Scientist: Which surface does this minibinder cover on its target, a STAS domain-containing protein from Streptomycetaceae?

Target: MTPDPYPPPELTLTVQAADARTLRLAIHGYLDYDTSSEFTPAVDEVLDAHAERHGPVLRHLHLDWTDLTAFDSSGLSALLALRRHTHPAGITLHLHHQPTYFSRLVEVTGVMGHLTQHAHGTGSPEAALP

Starting binder: SQRERDLARIRRMLKRFRKDVEEYEKNPNLATRNAVLLFGSMLLDHMIKVLVEDPERKKKYEEQLLEAVDEASPAGLVSAIREVLENN

The predicted pose of the binder on its target:
């Protein structure tokens, strides 16, 4: 194997806040071709730990994009897969600090359905779509 | 270098984008259109950040990106991506 002269891209999830109904995660690094297969399992692990502690009562999952360095088509697929997992469980998915083009893209295409977008990163768990 | 890593990522994204465009051209529907819009927008955003150094041109391409998204225009994205490649 030829070593990559740069560190491999990383994806890290950090729990910023949690209560019984609300869980806030910061996404750090890359959500792209190199890392996207790890995204849903990583989120699922956090969701499982939350359910073990509080029971299956989570209503709001907040994803903060502030420290996301790169995002591509593979990353989008992973995000859509996460929505497909959370929607049947009655969990509203919230995005914060995503790029403006992406906010508009979601609105134009409707692709993210039960996704709540926050234009200026309010951090409020109450900012769900009707 | 970081630039070499970014360029490699762009090349991978371009490969996937070309496939998305080919699929849309072969079977045009809402899902294939949305794939081009979604993945093309992410590609163009990254290309602007990595390949475009001139602030005036960066702003121009960012406006083109938002316009193509607002119009739901795969052709607008393809055109903008081609322009960035040809000039960088």
């Amino acid at each position: 194997m030829t070593p990559d002269p740069y560190p491999p891209p990383e994806l890290t999830l950090t729990v910023q806040a949690a209560d019984a109904r609300t869980l806030r995660l910061a996404i750090h690094g890359y959500l792209d071709y190199d890392t996207s297969s790890e995204f849903t399992p990583a989120v699922d692990e956090v969701l499982d730990a939350h359910a073990e502690r509080h029971g299956p009562v989570l209503r709001h999952l907040h994803l903060d994009w502030t420290d996301l360095t790169a995002f591509d088509s593979s990353g989008l697929s992973a995000l859509l897969a996460l929505r497909r997992h959370t929607h049947p469980a009655g969990i509203t998915l919230h995005l914060h600090h995503q790029p403006t083009y992406f906010s508009r893209l979601v609105e134009v295409t409707g692709v993210m359905g039960h996704l709540t977008q926050h234009a200026h990163g309010t951090g409020s768990p109450e900012a769900a779509l009707p | 270098s970081q630039r070499e890593r970014d360029l490699a990522r762009i090349r991978r994204m371009l490969k996937r984008f070309r496939k998305d465009v080919e699929e849309y051209e072969k079977n045009p529907n809402l899902a294939t259109r949305n794939a081009v819009l979604l993945f093309g927008s992410m590609l163009l955003d990254h290309m602007i950040k990595v390949l475009v150094e001139d602030p005036e041109r960066k702003k121009k391409y960012e406006e083109q990106l938002l316009e193509a998204v607002d119009e739901a225009s795969p052709a607008g994205l393809v055109s903008a991506i081609r322009e960035v490649l040809e000039n960088n």

Colleague: A largely hydrophobic helical patch and the neighbouring loops, which carry aromatic and acidic residues. All structures and binding outcomes here are computed predictions, not measurements.

Scientist: The first step is M42F with V69L. Binder M42, in helix 2, touches target F71, D72, S73, L76 and Y101; V69, in helix 3, touches target R104 and L105. Harmful or helpful?

Colleague: Helpful, by prediction, so this becomes the parent sequence. F42 adds target F102 and L105, and L69 adds Y101. Larger hydrophobic side chains probably fill the patch better, though neither earns separate credit.

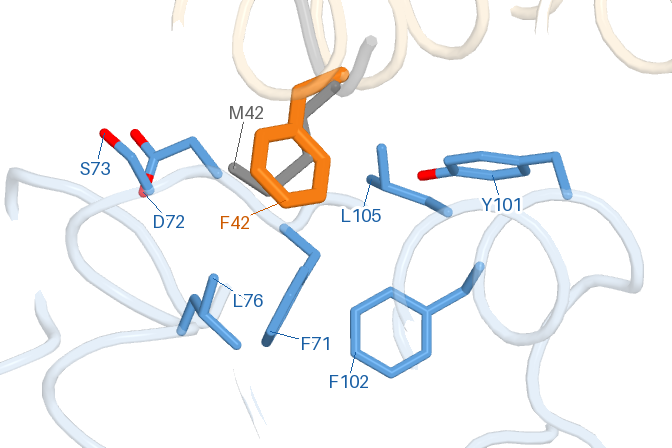
M42F by target F71, Y101 and F102, with the old side chain gray, the new orange and the target blue. The close-ups each come from a single predicted structure, whose polar contacts are dashed; the text goes by what most predictions agree on, which may be fewer bonds.

Scientist: Binder H46, in helix 2, has no steady contact. Does H46F weaken binding?

Colleague: Predicted binding is equivalent, so the parent sequence stays. F46 rests against target Y30 and A70, but binder L38 loses target V111, perhaps offsetting that.

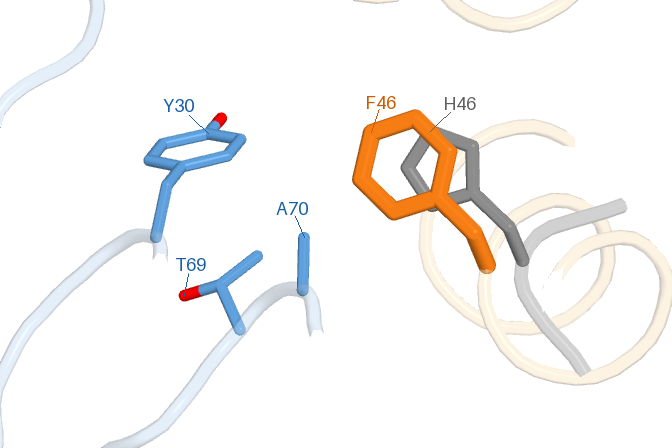
H46F by target Y30, T69 and A70.

Scientist: Binder N34, in helix 2, touches target T109 and hydrogen-bonds to its backbone. Does N34L improve affinity?

Colleague: No, predicted affinity is far poorer. L34 still touches T109, but the hydrogen bond goes and the binder shifts. This spot may prefer a polar side chain.

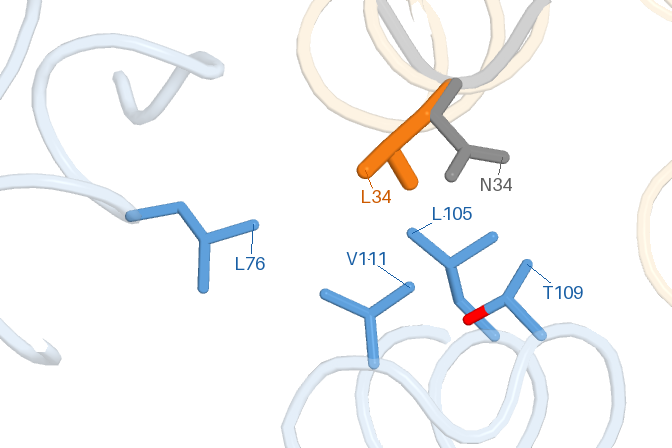
N34L by target T109 and V111, with the old binder laid onto the new pose.

Scientist: Binder S41, in helix 2, and L69 both touch target Y101 and L105, and L69 also meets R104. Is S41K with L69I harmful or helpful?

Colleague: Very harmful, the prediction suggests, and it cannot place the binder reliably. A buried charge or an awkwardly branched isoleucine might be responsible, but there are no dependable contacts to check.

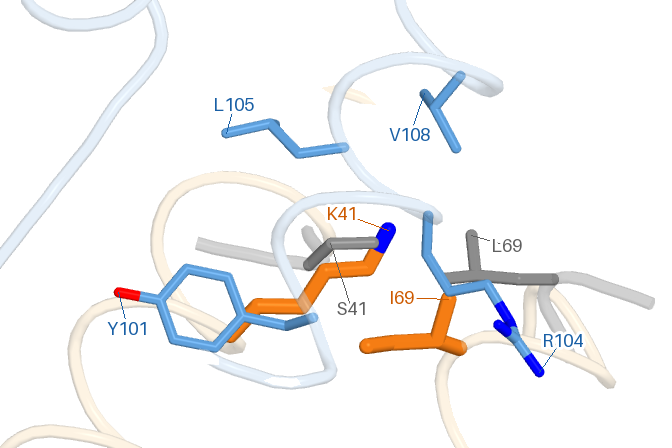
S41K and L69I by target Y101, R104 and L105.

Scientist: In helix 3, binder L66 touches target T100, Y101 and R104, while L69 touches Y101, R104 and L105. Does L66V with L69V make a weaker binder?

Colleague: No, an equivalent one as modelled, and neither is kept. V66 loses steady contact and V69 loses target Y101. The binder shifts and its R16 pairs with target D72, possibly compensating.

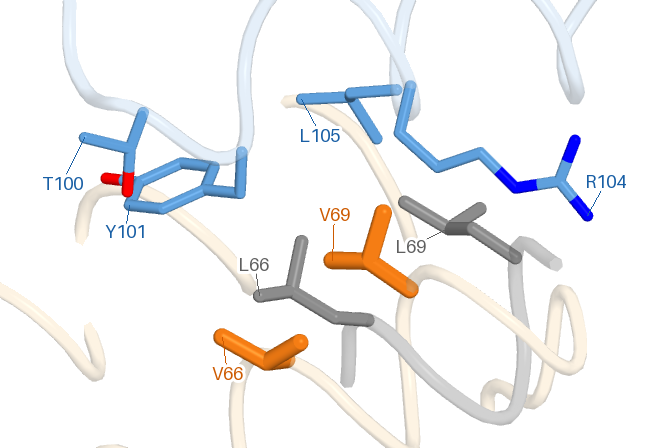
L66V and L69V by target T100, Y101, R104 and L105.

Scientist: Binder F42 sits among target F71, D72, S73, L76, Y101, F102 and L105. Does F42Y give better affinity?

Colleague: No, much poorer predicted affinity. In a shifted pose, Y42 hydrogen-bonds to target D32 and touches A70, F71 and D72, leaving the helical patch. Its hydroxyl probably tolerates burial there poorly.

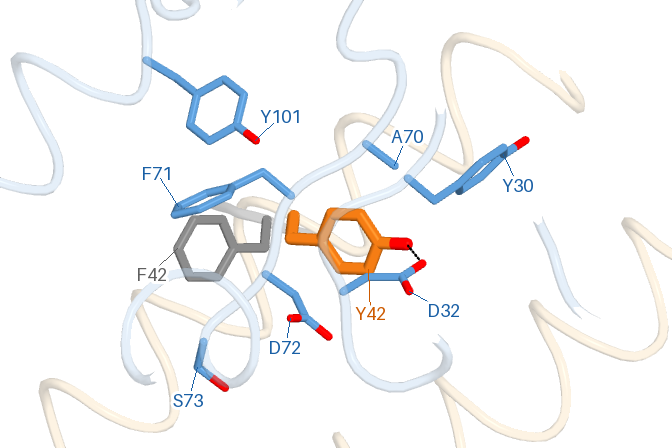
F42Y by target D32, A70, F71 and D72.

Scientist: Binder L38, in helix 2, touches target L105 and V111, and L66 touches target T100, Y101 and R104. Does L38I with L66K help or harm?

Colleague: It harms predicted binding greatly. I38 touches more of the target, including F71 and L76, but K66 has no steady partner, the pose shifts, and binder R9 loses target D32. Branching near the backbone at 38 may disturb the fit, though lysine could also contribute.

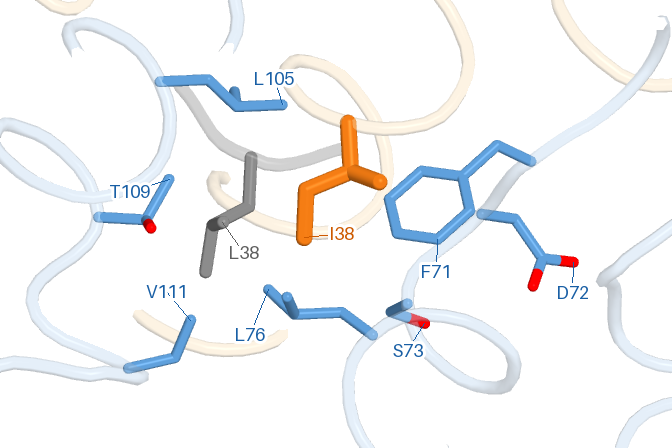
L38I by target F71, L76, L105 and V111.

Scientist: Binder F39, in helix 2, lies against target S73. Does F39S weaken binding?

Colleague: It is predicted stronger, in fact, and joins the parent sequence. S39 has no steady contact, but binder R9 gains target Y30, and binder R12 forms a salt bridge with target D34. Removing bulk may let helix 1 settle against the loop.

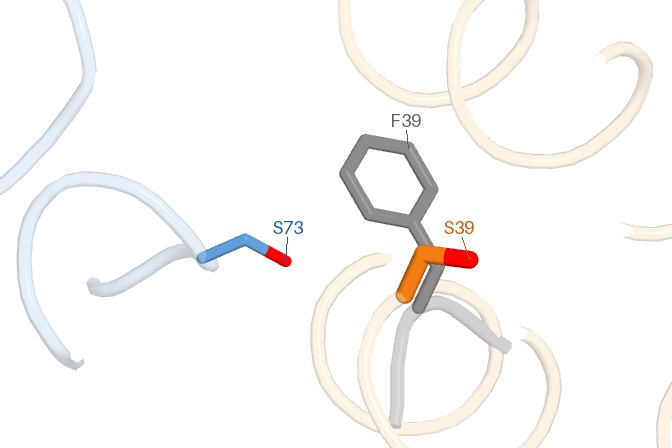
F39S by target S73.

Scientist: Binder R9, in helix 1, touches target Y30 and pairs with D32, while S39 has no steady partner. Does R9Y with S39L improve affinity?

Colleague: No, computed affinity is poorer. Y9 only grazes target D72, and L39 finds no lasting contact. Losing a positive charge beside the acidic loop is a plausible cause, as is renewed bulk at 39.

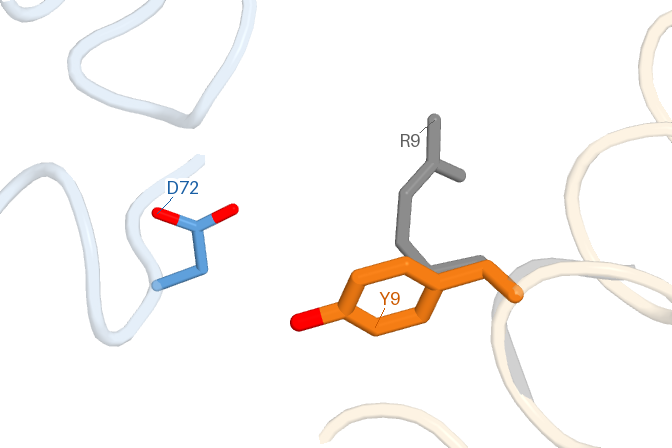
R9Y by target D72, with the old binder laid onto the new pose.

Scientist: Binder F42 spans the patch between target F71 and L105, and L65, in helix 3, touches target Y101. Is F42I with L65I harmful or helpful?

Colleague: Harmful, as modelled. I65 keeps target Y101, but I42 retains only F71, D72 and L76. The shorter reach at 42 is the likelier cause, though it isn't isolated.

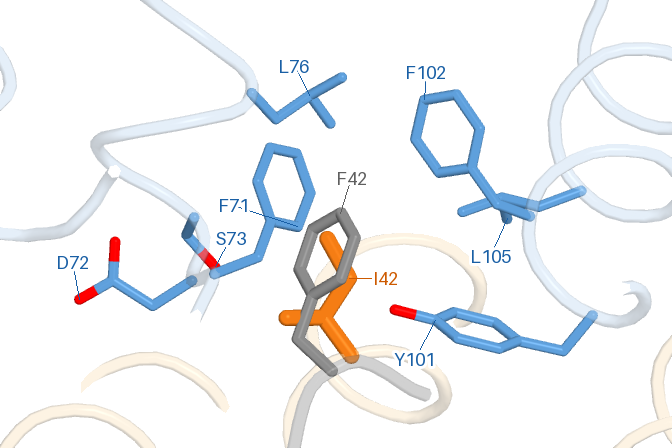
F42I by target F71, D72, L76 and F102.

Scientist: With binder F42 in that patch and L66 on target T100, Y101 and R104, does F42L with L66K make a weaker binder?

Colleague: Yes, weaker by prediction. L42 loses target L76, F102 and L105, and K66 makes no steady contact. Reduced hydrophobic packing at either site could explain it.

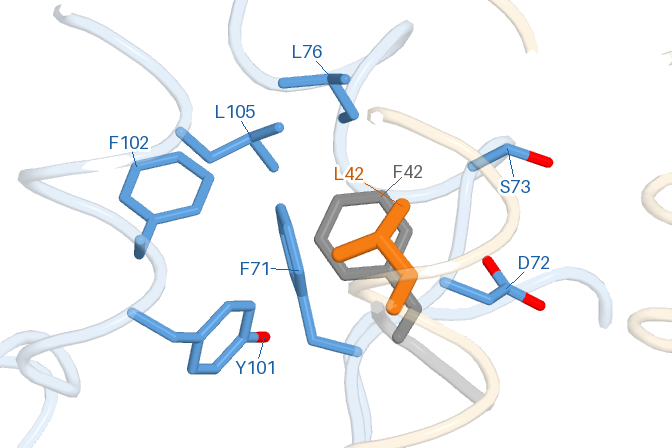
F42L by target F71, L76, F102 and L105.

Scientist: Binder Q2, in helix 1, hydrogen-bonds to target Y30. Does Q2E give better affinity than the parent sequence has?

Colleague: No, about equal predicted affinity, so Q2 stays. E2 merely brushes Y30, suggesting that this hydrogen bond contributes little.

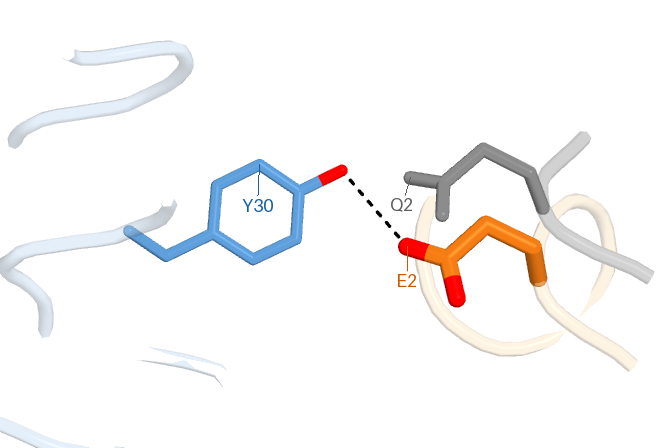
Q2E by target Y30.

Scientist: Binder S41 touches target Y101 and L105, as does F42, which also reaches across to target F71. Is S41F with F42W harmful or helpful?

Colleague: Neither, the prediction suggests, and the parent sequence stands. The binder shifts, with F41 covering target P99, Y101, F102 and L105, and W42 reaching toward target W65, L68 and T69. F41 may take over part of the old role of F42.

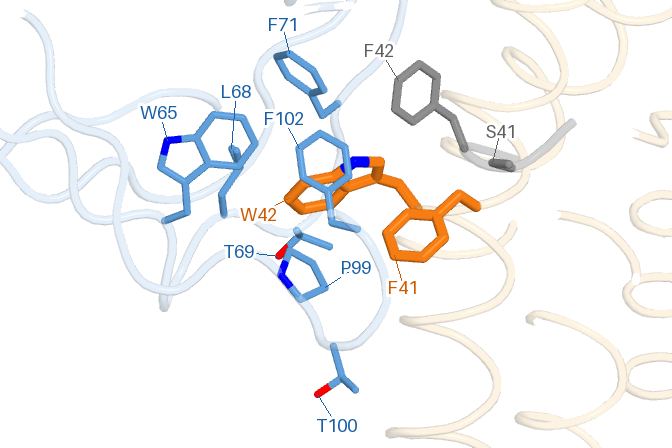
S41F and F42W by target W65, F71, P99 and F102.

Scientist: Binder S1, at the chain's tip, grazes target Y6, and S39 has no steady contact. Does S1V with S39Y weaken binding?

Colleague: Yes, modelled binding is weaker. V1 has no lasting contact, while Y39 meets target S73, as phenylalanine does in the starting binder. That fits a penalty for bulk at 39, although S1V may contribute.

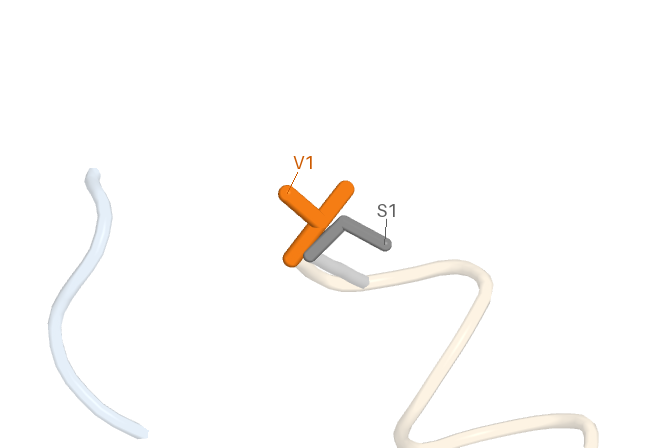
S1V, with the old binder laid onto the new pose and no target residue close enough to draw.

Scientist: Binder D6, in helix 1, brushes target Y30, and N34 hydrogen-bonds to the backbone of target T109. Does D6G with N34D improve affinity?

Colleague: No, expected affinity is about equal, and neither is kept. G6 has no steady contact, and D34 touches T109 without the hydrogen bond. Set beside N34L, this suggests that polarity matters more than the bond itself.

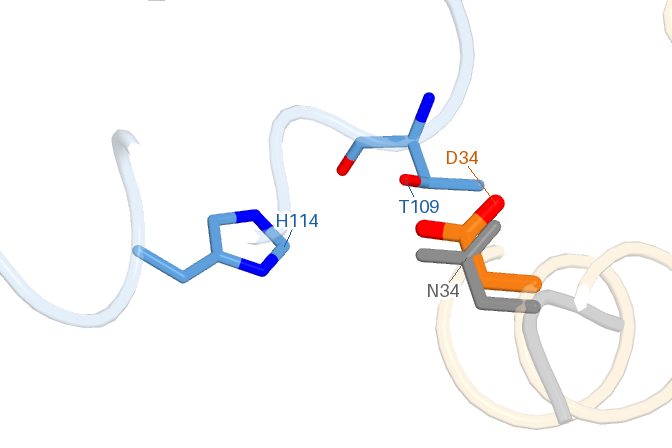
N34D by target T109 and H114.

Scientist: Binder L69 rests on target Y101, R104 and L105. Is L69F harmful or helpful?

Colleague: Harmful, by prediction. F69 adds target V108, but binder N34 loses its hydrogen bond and binder S41 loses target L105. The ring may crowd helix 2 away from the target.

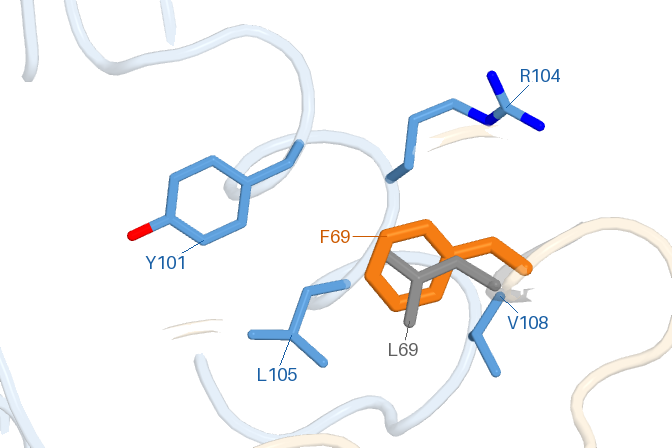
L69F by target Y101, R104, L105 and V108.

Scientist: Binder R16, in helix 1, grazes target S73, and H46 now brushes target T69 and A70. Does R16W with H46F make a weaker binder?

Colleague: A stronger one, the prediction says, and both are kept. W16 lies against target Y33, and F46 against Y30, T69 and A70, so aromatic packing on the loops probably helps. H46F alone is neutral in an earlier parent sequence, which points to W16 or the combination without separating them.

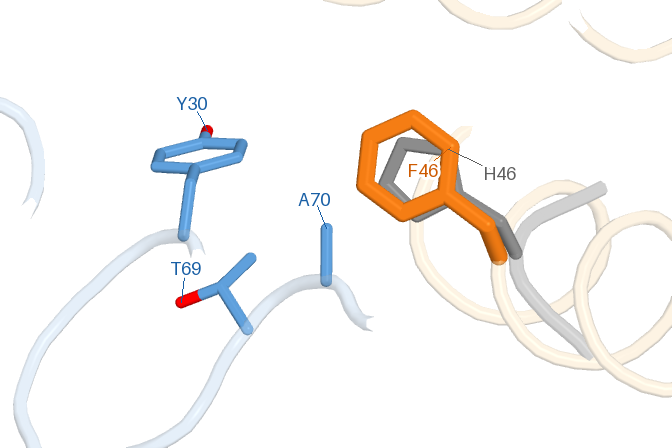
H46F by target Y30, T69 and A70.

Scientist: Which design is best overall?

Colleague: The one carrying R16W, F39S, M42F, H46F and V69L. It is predicted to bind far better than the starting binder, with a confidently modelled interface.

Its sequence: SQRERDLARIRRMLKWFRKDVEEYEKNPNLATRNAVLLSGSFLLDFMIKVLVEDPERKKKYEEQLLEALDEASPAGLVSAIREVLENN

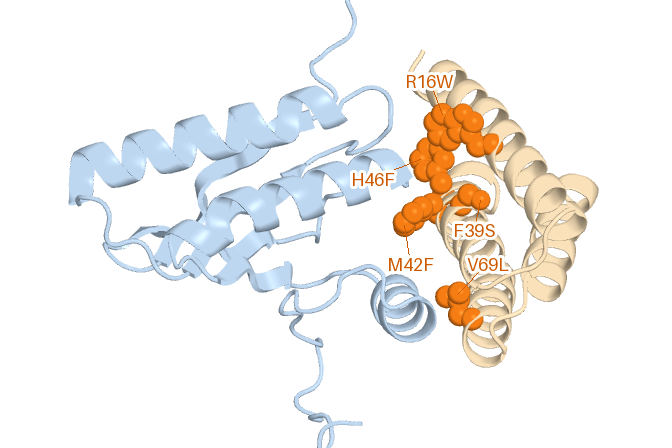
The final complex, with the target pale blue, the binder pale orange and side chains that differ from the start as orange spheres.

Scientist: What does this target want from a binder?

Colleague: The predictions favor phenylalanine at binder position 42, between target F71, Y101, F102 and L105, flanked by binder leucines at 38, 65, 66 and 69, though valines at 66 and 69 together are tolerated. They favor a small residue at 39 and a polar one at 34. At the loops, binder R9 and R12 supply positive charge for the region around target D32 and D34, while aromatics at 16 and 46, taken together, cover target Y33 and Y30.

They argue against tyrosine at 42, leucine at 34 and phenylalanine at 69. Less certainly, since these mutations come paired with others, they also disfavor aliphatic residues at 42, lysine at 41 or 66, isoleucine at 38 or 69, and giving up the arginine at 9.